Engineer: The target is a tyrosine-specific protein phosphatase domain-containing protein from the TACK group: MHQVSVKMKKPRNFSFIDEFVAGSALINSKEEVEWLSANGVRTVISLVEPSREVKEIMEELGIENMLFPVEDFEAPPLEVLASIIEIIRERERRGEKVLVHCFAGCGRTGTVLACYLISKGMRPDDALSYLNSKRPCSLESQAQYNALWYYYSYISMSRSGHSSQRDDKEYPH

The starting nanobody is: EVQLVESGGGLVQAGESLRLSCAASGSIAGANYVGWYRQPPGKQREGVAAIYSDGETTYAESVKGRFAISKANAKNTVYLQMNSLRPEDTAVYYCKVSLGGLNYWGQGTQVTVSS

The predicted pose of the binder on its target:
């Protein structure tokens, strides 16, 4: 005898920004984890810790949950942000879907998603414009905007390969 | 510009209820989402509840089942019904509205729950 209930439920504020990478608000129920599993999500990057129950269900369904706690209105430190992006890119290269979430799915999630787009060759302004076309909200603080530019500078310096001029970069206001 | 004013805070005993209101100076019917946040003494501001444009809601695990967010567009008002209050719910509560790509915050209202 099966249980009669609402079985699977899309997490709040969920959207894919491309074929493999998505954002959402906090995952609050078994039904949401089941929905993620059924839709091929195999890795969940949590910027706010989910409940014990939700984490246990992820484990049961073979969803890898990685916790990188970030204070509201903050961004991960550059080295943590770079590590998160590397994880996302590695999963993407294997054809695996990844979810990034925080509480509302806006500022902290948007910061990571924008940096993921930057890692794929977008400039910060273009990444934000694209992200806003796919999601109803994104960055919520100056610290989050600064993180995009710090990450962009890091990637740009790594790609340039020349050492003839290193100097002050303009920072966004 | 939208101005937000919270009200309904106060001192209550554990187990009691409070209803917070957030009055907006303009229409919030088109908001991407509206939410309640709180800042406990000596801690960072944290999300409590949010309601999105499609009526879906998100709650912090610590308040799930006890708190309910709602929105009355005709009154440009957001509510937070707070039941079964606990001392750890003590905080300044802030209303937030995300509208037109901008974030608007209220000044906050104090909620103190004594044991």
């Amino acid at each position: 005898m099966h249980q009669v209930s609402v079985k699977m439920k899309k997490p709040r504020n969920f959207s894919f920004i491309d074929e493999f990478v998505a954002g959402s608000a906090l995952i609050n129920s078994k039904e949401e984890v089941e929905w993620l599993s059924a839709n091929g999500v195999r890795t969940v990057i949590s910027l706010v810790e989910p409940s014990r129950e939700v984490k246990e269900i992820m484990e049961e369904l073979g969803i890898e949950n990685m916790l990188f706690p970030v204070e509201d209105f903050e961004a991960p430190p550059l080295e943590v942000l770079a590590s998160i992006i590397e994880i996302i890119r590695e999963r993407e290269r294997r054809g695996e879907k990844v979810l990034v979430h925080c509480f509302a799915g806006c500022g902290r999630t948007g910061t990571v998603l924008a940096c993921y787009l930057i890692s794929k060759g977008m400039r910060p302004d273009d990444a934000l414009s694209y992200l806003n076309s796919k999601r109803p909200c994104s960055l919520e603080s100056q610290a989050q905007y600064n993180a995009l530019w710090y990450y962009y500078s890091y990637i740009s310096m790594s790609r340039s390969g020349h050492s003839s001029q290193r100097d002050d970069k303009e920072y966004p206001h | 510009e939208v101005q937000l004013v919270e009200s309904g805070g106060g001192l209550v005993q554990a187990g009691e209820s409070l209803r917070l209101s957030c009055a907006a100076s303009g229409s919030i019917a088109g908001a991407n989402y509206v939410g309640w946040y709180r800042q406990p003494p000596g801690k960072q501001r944290e999300g409590v509840a949010a309601i999105y444009s499609d009526g879906e809601t998100t709650y912090a695990e610590s308040v799930k089942g006890r708190f309910a967010i709602s929105k009355a567009n005709a009154k440009n008002t957001v509510y937070l019904q707070m039941n079964s209050l606990r001392p750890e719910d003590t905080a300044v509560y802030y209303c937030k509205v995300s509208l037109g790509g901008l974030n608007y915050w209220g000044q906050g209202t104090q909620v103190t729950v004594s044991s």

Where do they meet?

Analyst: On target loops that include Arg12, Asn28, Phe73, Phe103, Ala104 and Glu140, which the binder reaches with its three CDRs and part of its framework. Numbering is sequential along each chain, without an antibody scheme. All structures and outcomes here are computed, not measured.

Engineer: What does Y33E do in CDR1?

Analyst: It is predicted to be harmful. Tyr33 rests against the target's Ala104 and Cys106, and with glutamate the model finds no reliable binding arrangement. A charged group probably suits that small nonpolar patch poorly.

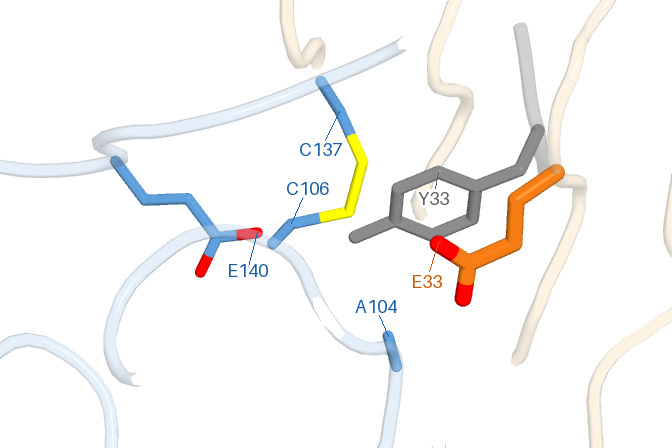
Y33E near Ala104, Cys106 and Glu140, with the old side chain gray, the new one orange and target residues blue. The close-ups each come from a single predicted structure, whose polar contacts are dashed; the text counts only contacts that most of the models share.

Engineer: And T58S, in CDR2?

Analyst: That design is less likely to bind, by the model. Thr58 lies against the target's Phe103. Serine leaves the complex uncertain, perhaps because it lacks threonine's methyl group for packing.

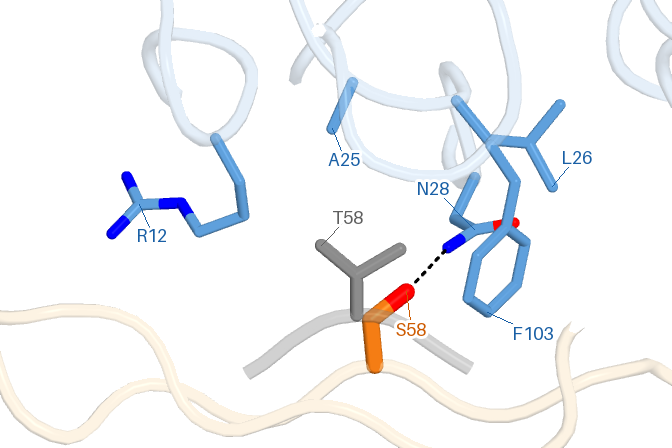
T58S beside the target's Arg12, Leu26 and Phe103.

Engineer: What about a larger residue there, T58F?

Analyst: The prediction is harmful, with no dependable placement of the binder. A ring could in principle stack on the target's Phe103, but the space may only fit something threonine's size.

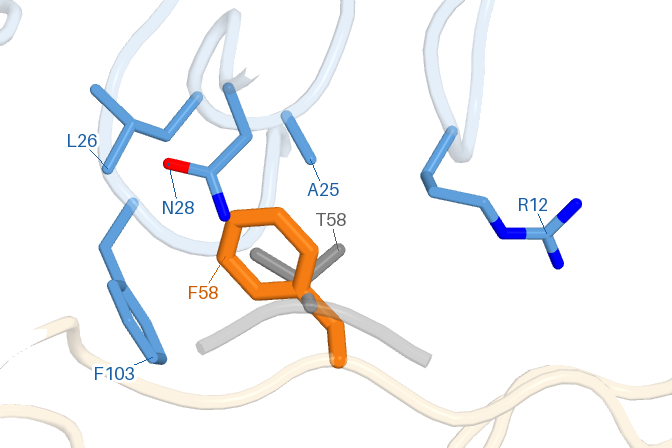
T58F with the target's Ala25, Asn28 and Phe103.

Engineer: How does T57F fare next door?

Analyst: It is predicted to be harmful. Thr57 hydrogen-bonds to the target's Arg12 through its backbone, which phenylalanine could also do, so the contacts don't explain why the docking becomes uncertain.

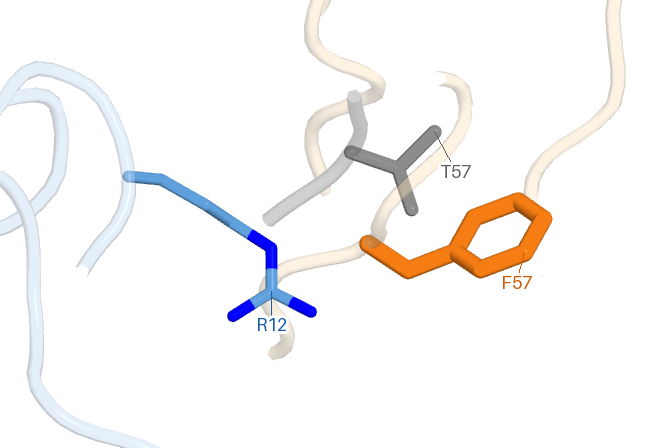
T57F next to the target's Arg12.

Engineer: What comes of E56K/Y59K, both in CDR2?

Analyst: The pair makes binding less likely, by the model, and no clear complex emerges. Glu56 forms a salt bridge with the target's Lys9 and touches Arg12, while Tyr59 makes a backbone hydrogen bond to the target's Asn28. Lysine at 56 might be repelled by those positive neighbours, but this step cannot separate the edits.

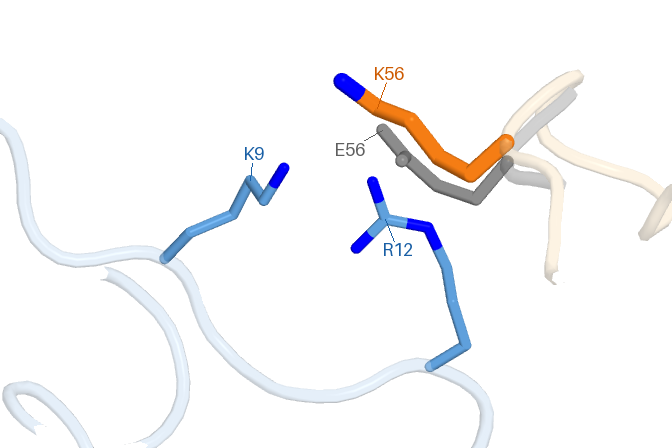
E56K near the target's Lys9 and Arg12.

Engineer: And Y52A, in the same loop?

Analyst: Harmful, the model predicts. Tyr52 packs against the target's Arg12 and Asn13 and hydrogen-bonds to the backbone of Ala104. Alanine can supply neither that surface nor that bond, which may be why the binder has no settled position.

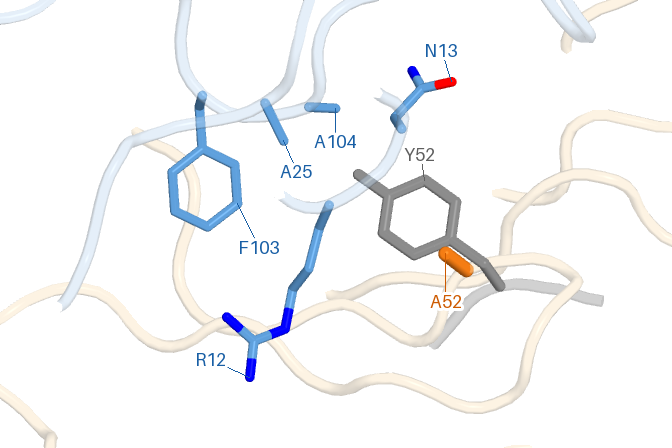
Y52A among the target's Arg12, Asn13 and Ala104.

Engineer: What does Y52D give?

Analyst: A design less likely to bind, by the model, and an unresolved complex. Aspartate might attract the target's Arg12, but it seems too short to replace tyrosine's contacts.

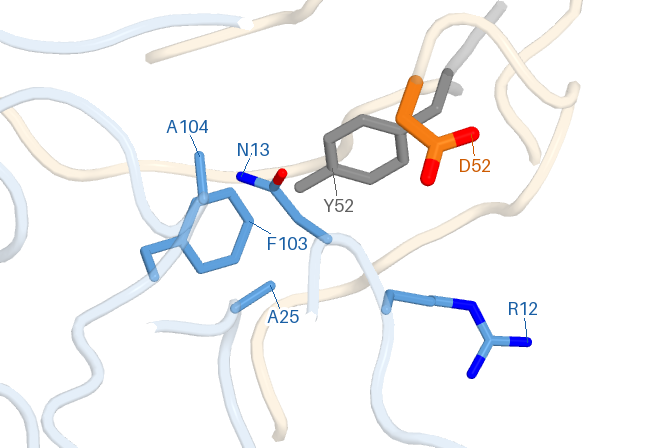
Y52D with the target's Arg12, Phe103 and Ala104.

Engineer: How about K96W, at the base of CDR3?

Analyst: It is predicted to be very helpful, and it enters the working design. Lys96 forms a salt bridge with the target's Glu140, whereas tryptophan packs against both Glu140 and Phe73. The binder's Tyr33 and Asn103 now also lie against Glu140. In exchange, binder Glu56 loses its bridge to Lys9, binder Trp105 leaves Phe73, and binder Glu61 nears the target's like-charged Glu53. The broad aromatic contact apparently outweighs those costs.

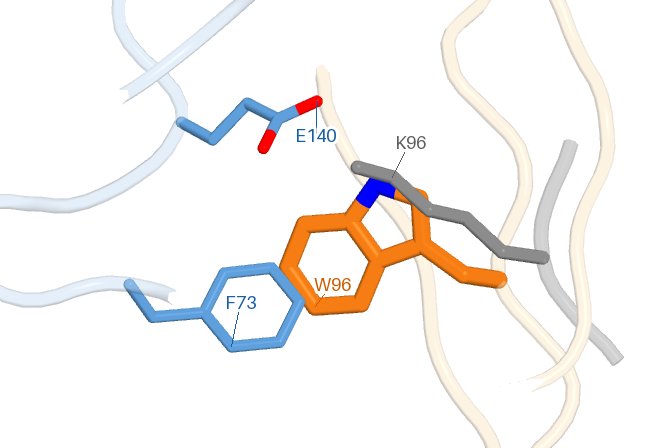
K96W beside the target's Phe73 and Glu140.

Engineer: With Trp96 in place, what does E56W do?

Analyst: The design becomes much less likely to bind, by the model. Glu56 still touches the target's Arg12, and tryptophan gives no trustworthy fit. An acid probably suits this positive neighbourhood better than a bulky ring.

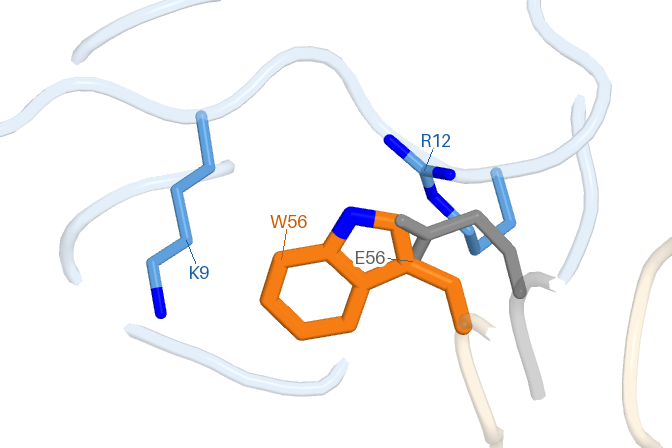
E56W near the target's Lys9 and Arg12.

Engineer: And T58E?

Analyst: It is predicted to be very harmful. Thr58 now hydrogen-bonds to the target's Arg12 as well as touching Phe103, and glutamate leaves the docking in doubt. With serine and phenylalanine also disfavored, the site seems to want threonine's compact mix of methyl and hydroxyl.

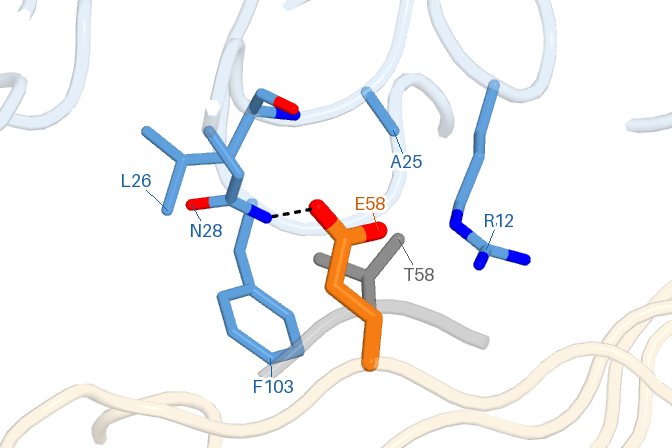
T58E with the target's Arg12, Leu26 and Phe103.

Engineer: What happens with Y52N?

Analyst: Binding is far less likely, by the model, with no convincing complex. In the working design, Tyr52 packs against the target's Asn13 and Ala104 and keeps its bond to the Ala104 backbone. Asparagine can hydrogen-bond, but like alanine and aspartate it presumably lacks the ring's reach and surface.

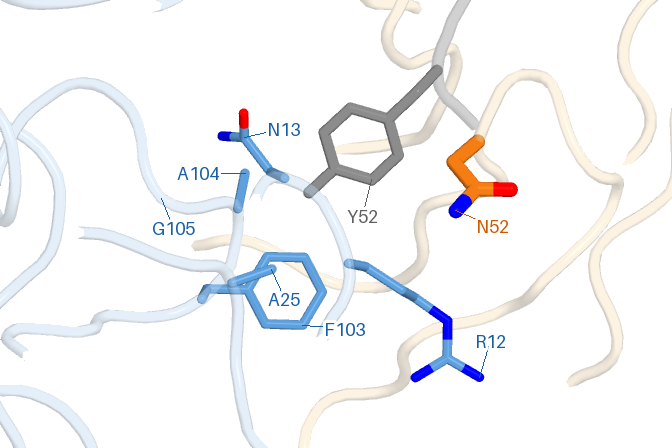
Y52N near the target's Asn13, Ala104 and Gly105.

Engineer: What about Y33F, which removes just a hydroxyl?

Analyst: The model predicts it to be very harmful. Tyr33 now hydrogen-bonds to the target's Glu140 while packing against it, Ala104 and Cys106. Phenylalanine keeps the ring but cannot make that bond, and the binder's placement turns unreliable. Together with Y33E, this suggests that both ring and hydroxyl matter.

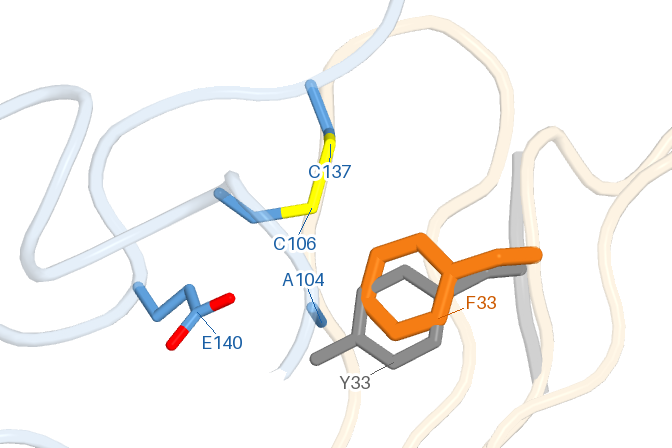
Y33F beside the target's Ala104, Cys106 and Glu140.

Engineer: How does G101L fare in CDR3?

Analyst: It is predicted to be helpful, so the working design takes it on. Gly101 has no lasting contact with the target, and leucine only grazes the target's Asn132, while binder Tyr52 regains its packing on Arg12. These small changes don't fully explain the gain, though replacing glycine may stiffen the loop.

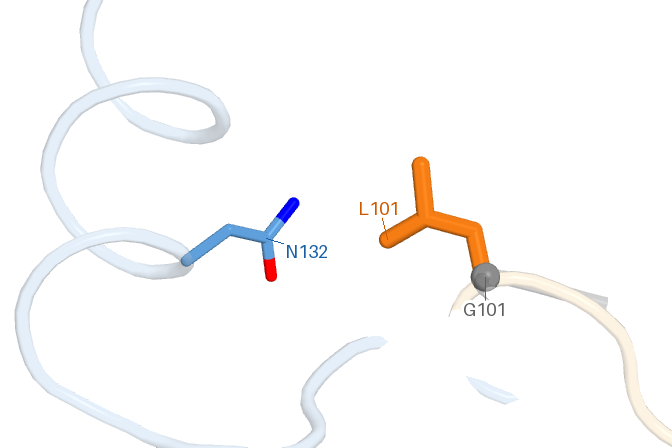
G101L near the target's Asn132.

Engineer: And W96K/G100N, both in that loop?

Analyst: Together they are predicted to be harmful. Lysine restores the salt bridge to the target's Glu140 but gives up tryptophan's packing on Phe73. Position 100 just brushes the target's Pro136 with either residue. The lost packing plausibly costs something, though the asparagine may contribute.

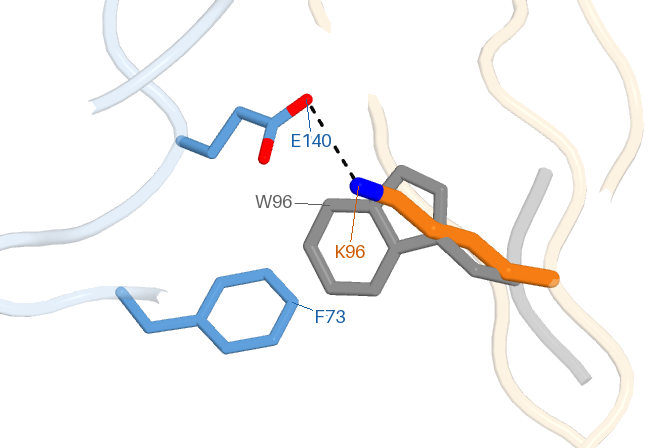
W96K beside the target's Phe73 and Glu140.

Engineer: What does G100N do alone?

Analyst: It makes the design less likely to bind, by the model, so the previous loss cannot be assigned to lysine alone. Glycine's faint touch on the target's Pro136 disappears, and asparagine finds no steady partner. The loop may need glycine's flexibility at this position.

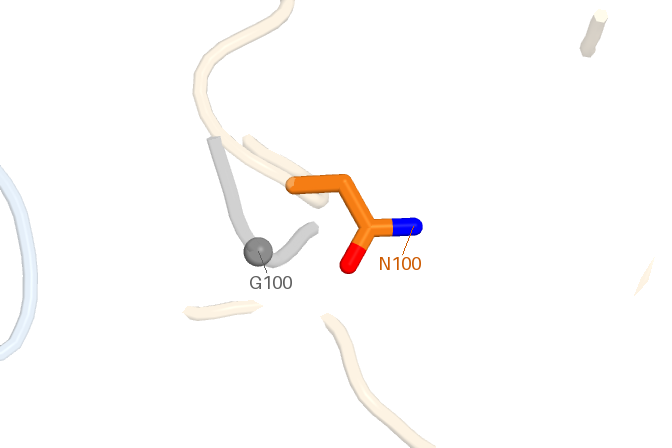
G100N, with no target residue close enough to draw.

Engineer: What about S98N/N103G, also in CDR3?

Analyst: The pair is predicted to be helpful and joins the working design. Ser98 only skims the target's Cys137, whereas Asn98 hydrogen-bonds to Glu140. Gly103 gives up the packing that Asn103 has on Glu140, and binder Leu101 settles against the target's Leu139. The new bond and nonpolar contact could explain the gain, but neither edit is tested alone.

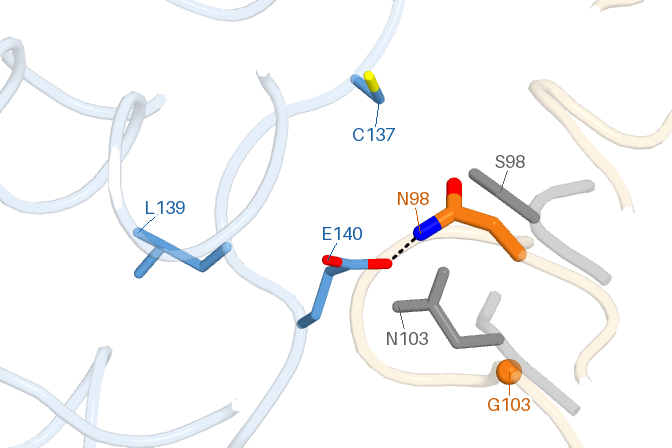
S98N/N103G near the target's Cys137, Leu139 and Glu140.

Engineer: Which design comes out best overall?

Analyst: The one carrying K96W/S98N/G101L/N103G. Its interface is confidently predicted, and it is far more likely to bind than the starting design, by the model.

Its sequence is: EVQLVESGGGLVQAGESLRLSCAASGSIAGANYVGWYRQPPGKQREGVAAIYSDGETTYAESVKGRFAISKANAKNTVYLQMNSLRPEDTAVYYCWVNLGLLGYWGQGTQVTVSS

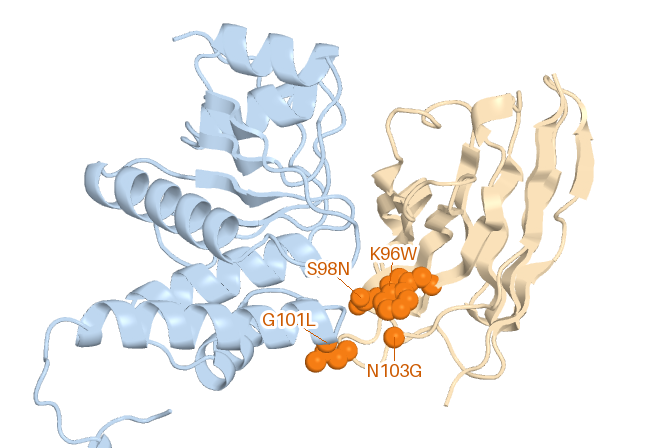
The whole final complex, with the target pale blue, the binder pale orange and side chains that differ from the start as orange spheres.

Engineer: So what does this target want from a binder?

Analyst: The predictions favor surrounding the target's Glu140 with neutral hydrogen-bond donors, here the binder's Tyr33, Trp96 and Asn98. They also favor nonpolar contact nearby, with Trp96 against the target's Phe73 and Leu101 against its Leu139. The framework's Tyr37 and Trp105 add aromatic packing on Phe73 in the final model, though no step tests them.

In CDR2, they favor tyrosine at 52 to reach the target's Ala104 backbone, glutamate at 56 facing Arg12, and threonine at both 57 and 58, the latter against Phe103. They argue against short side chains at 52, bulky rings at 56 through 58, serine or glutamate at 58, losing the hydroxyl at 33, and replacing Gly100 with asparagine.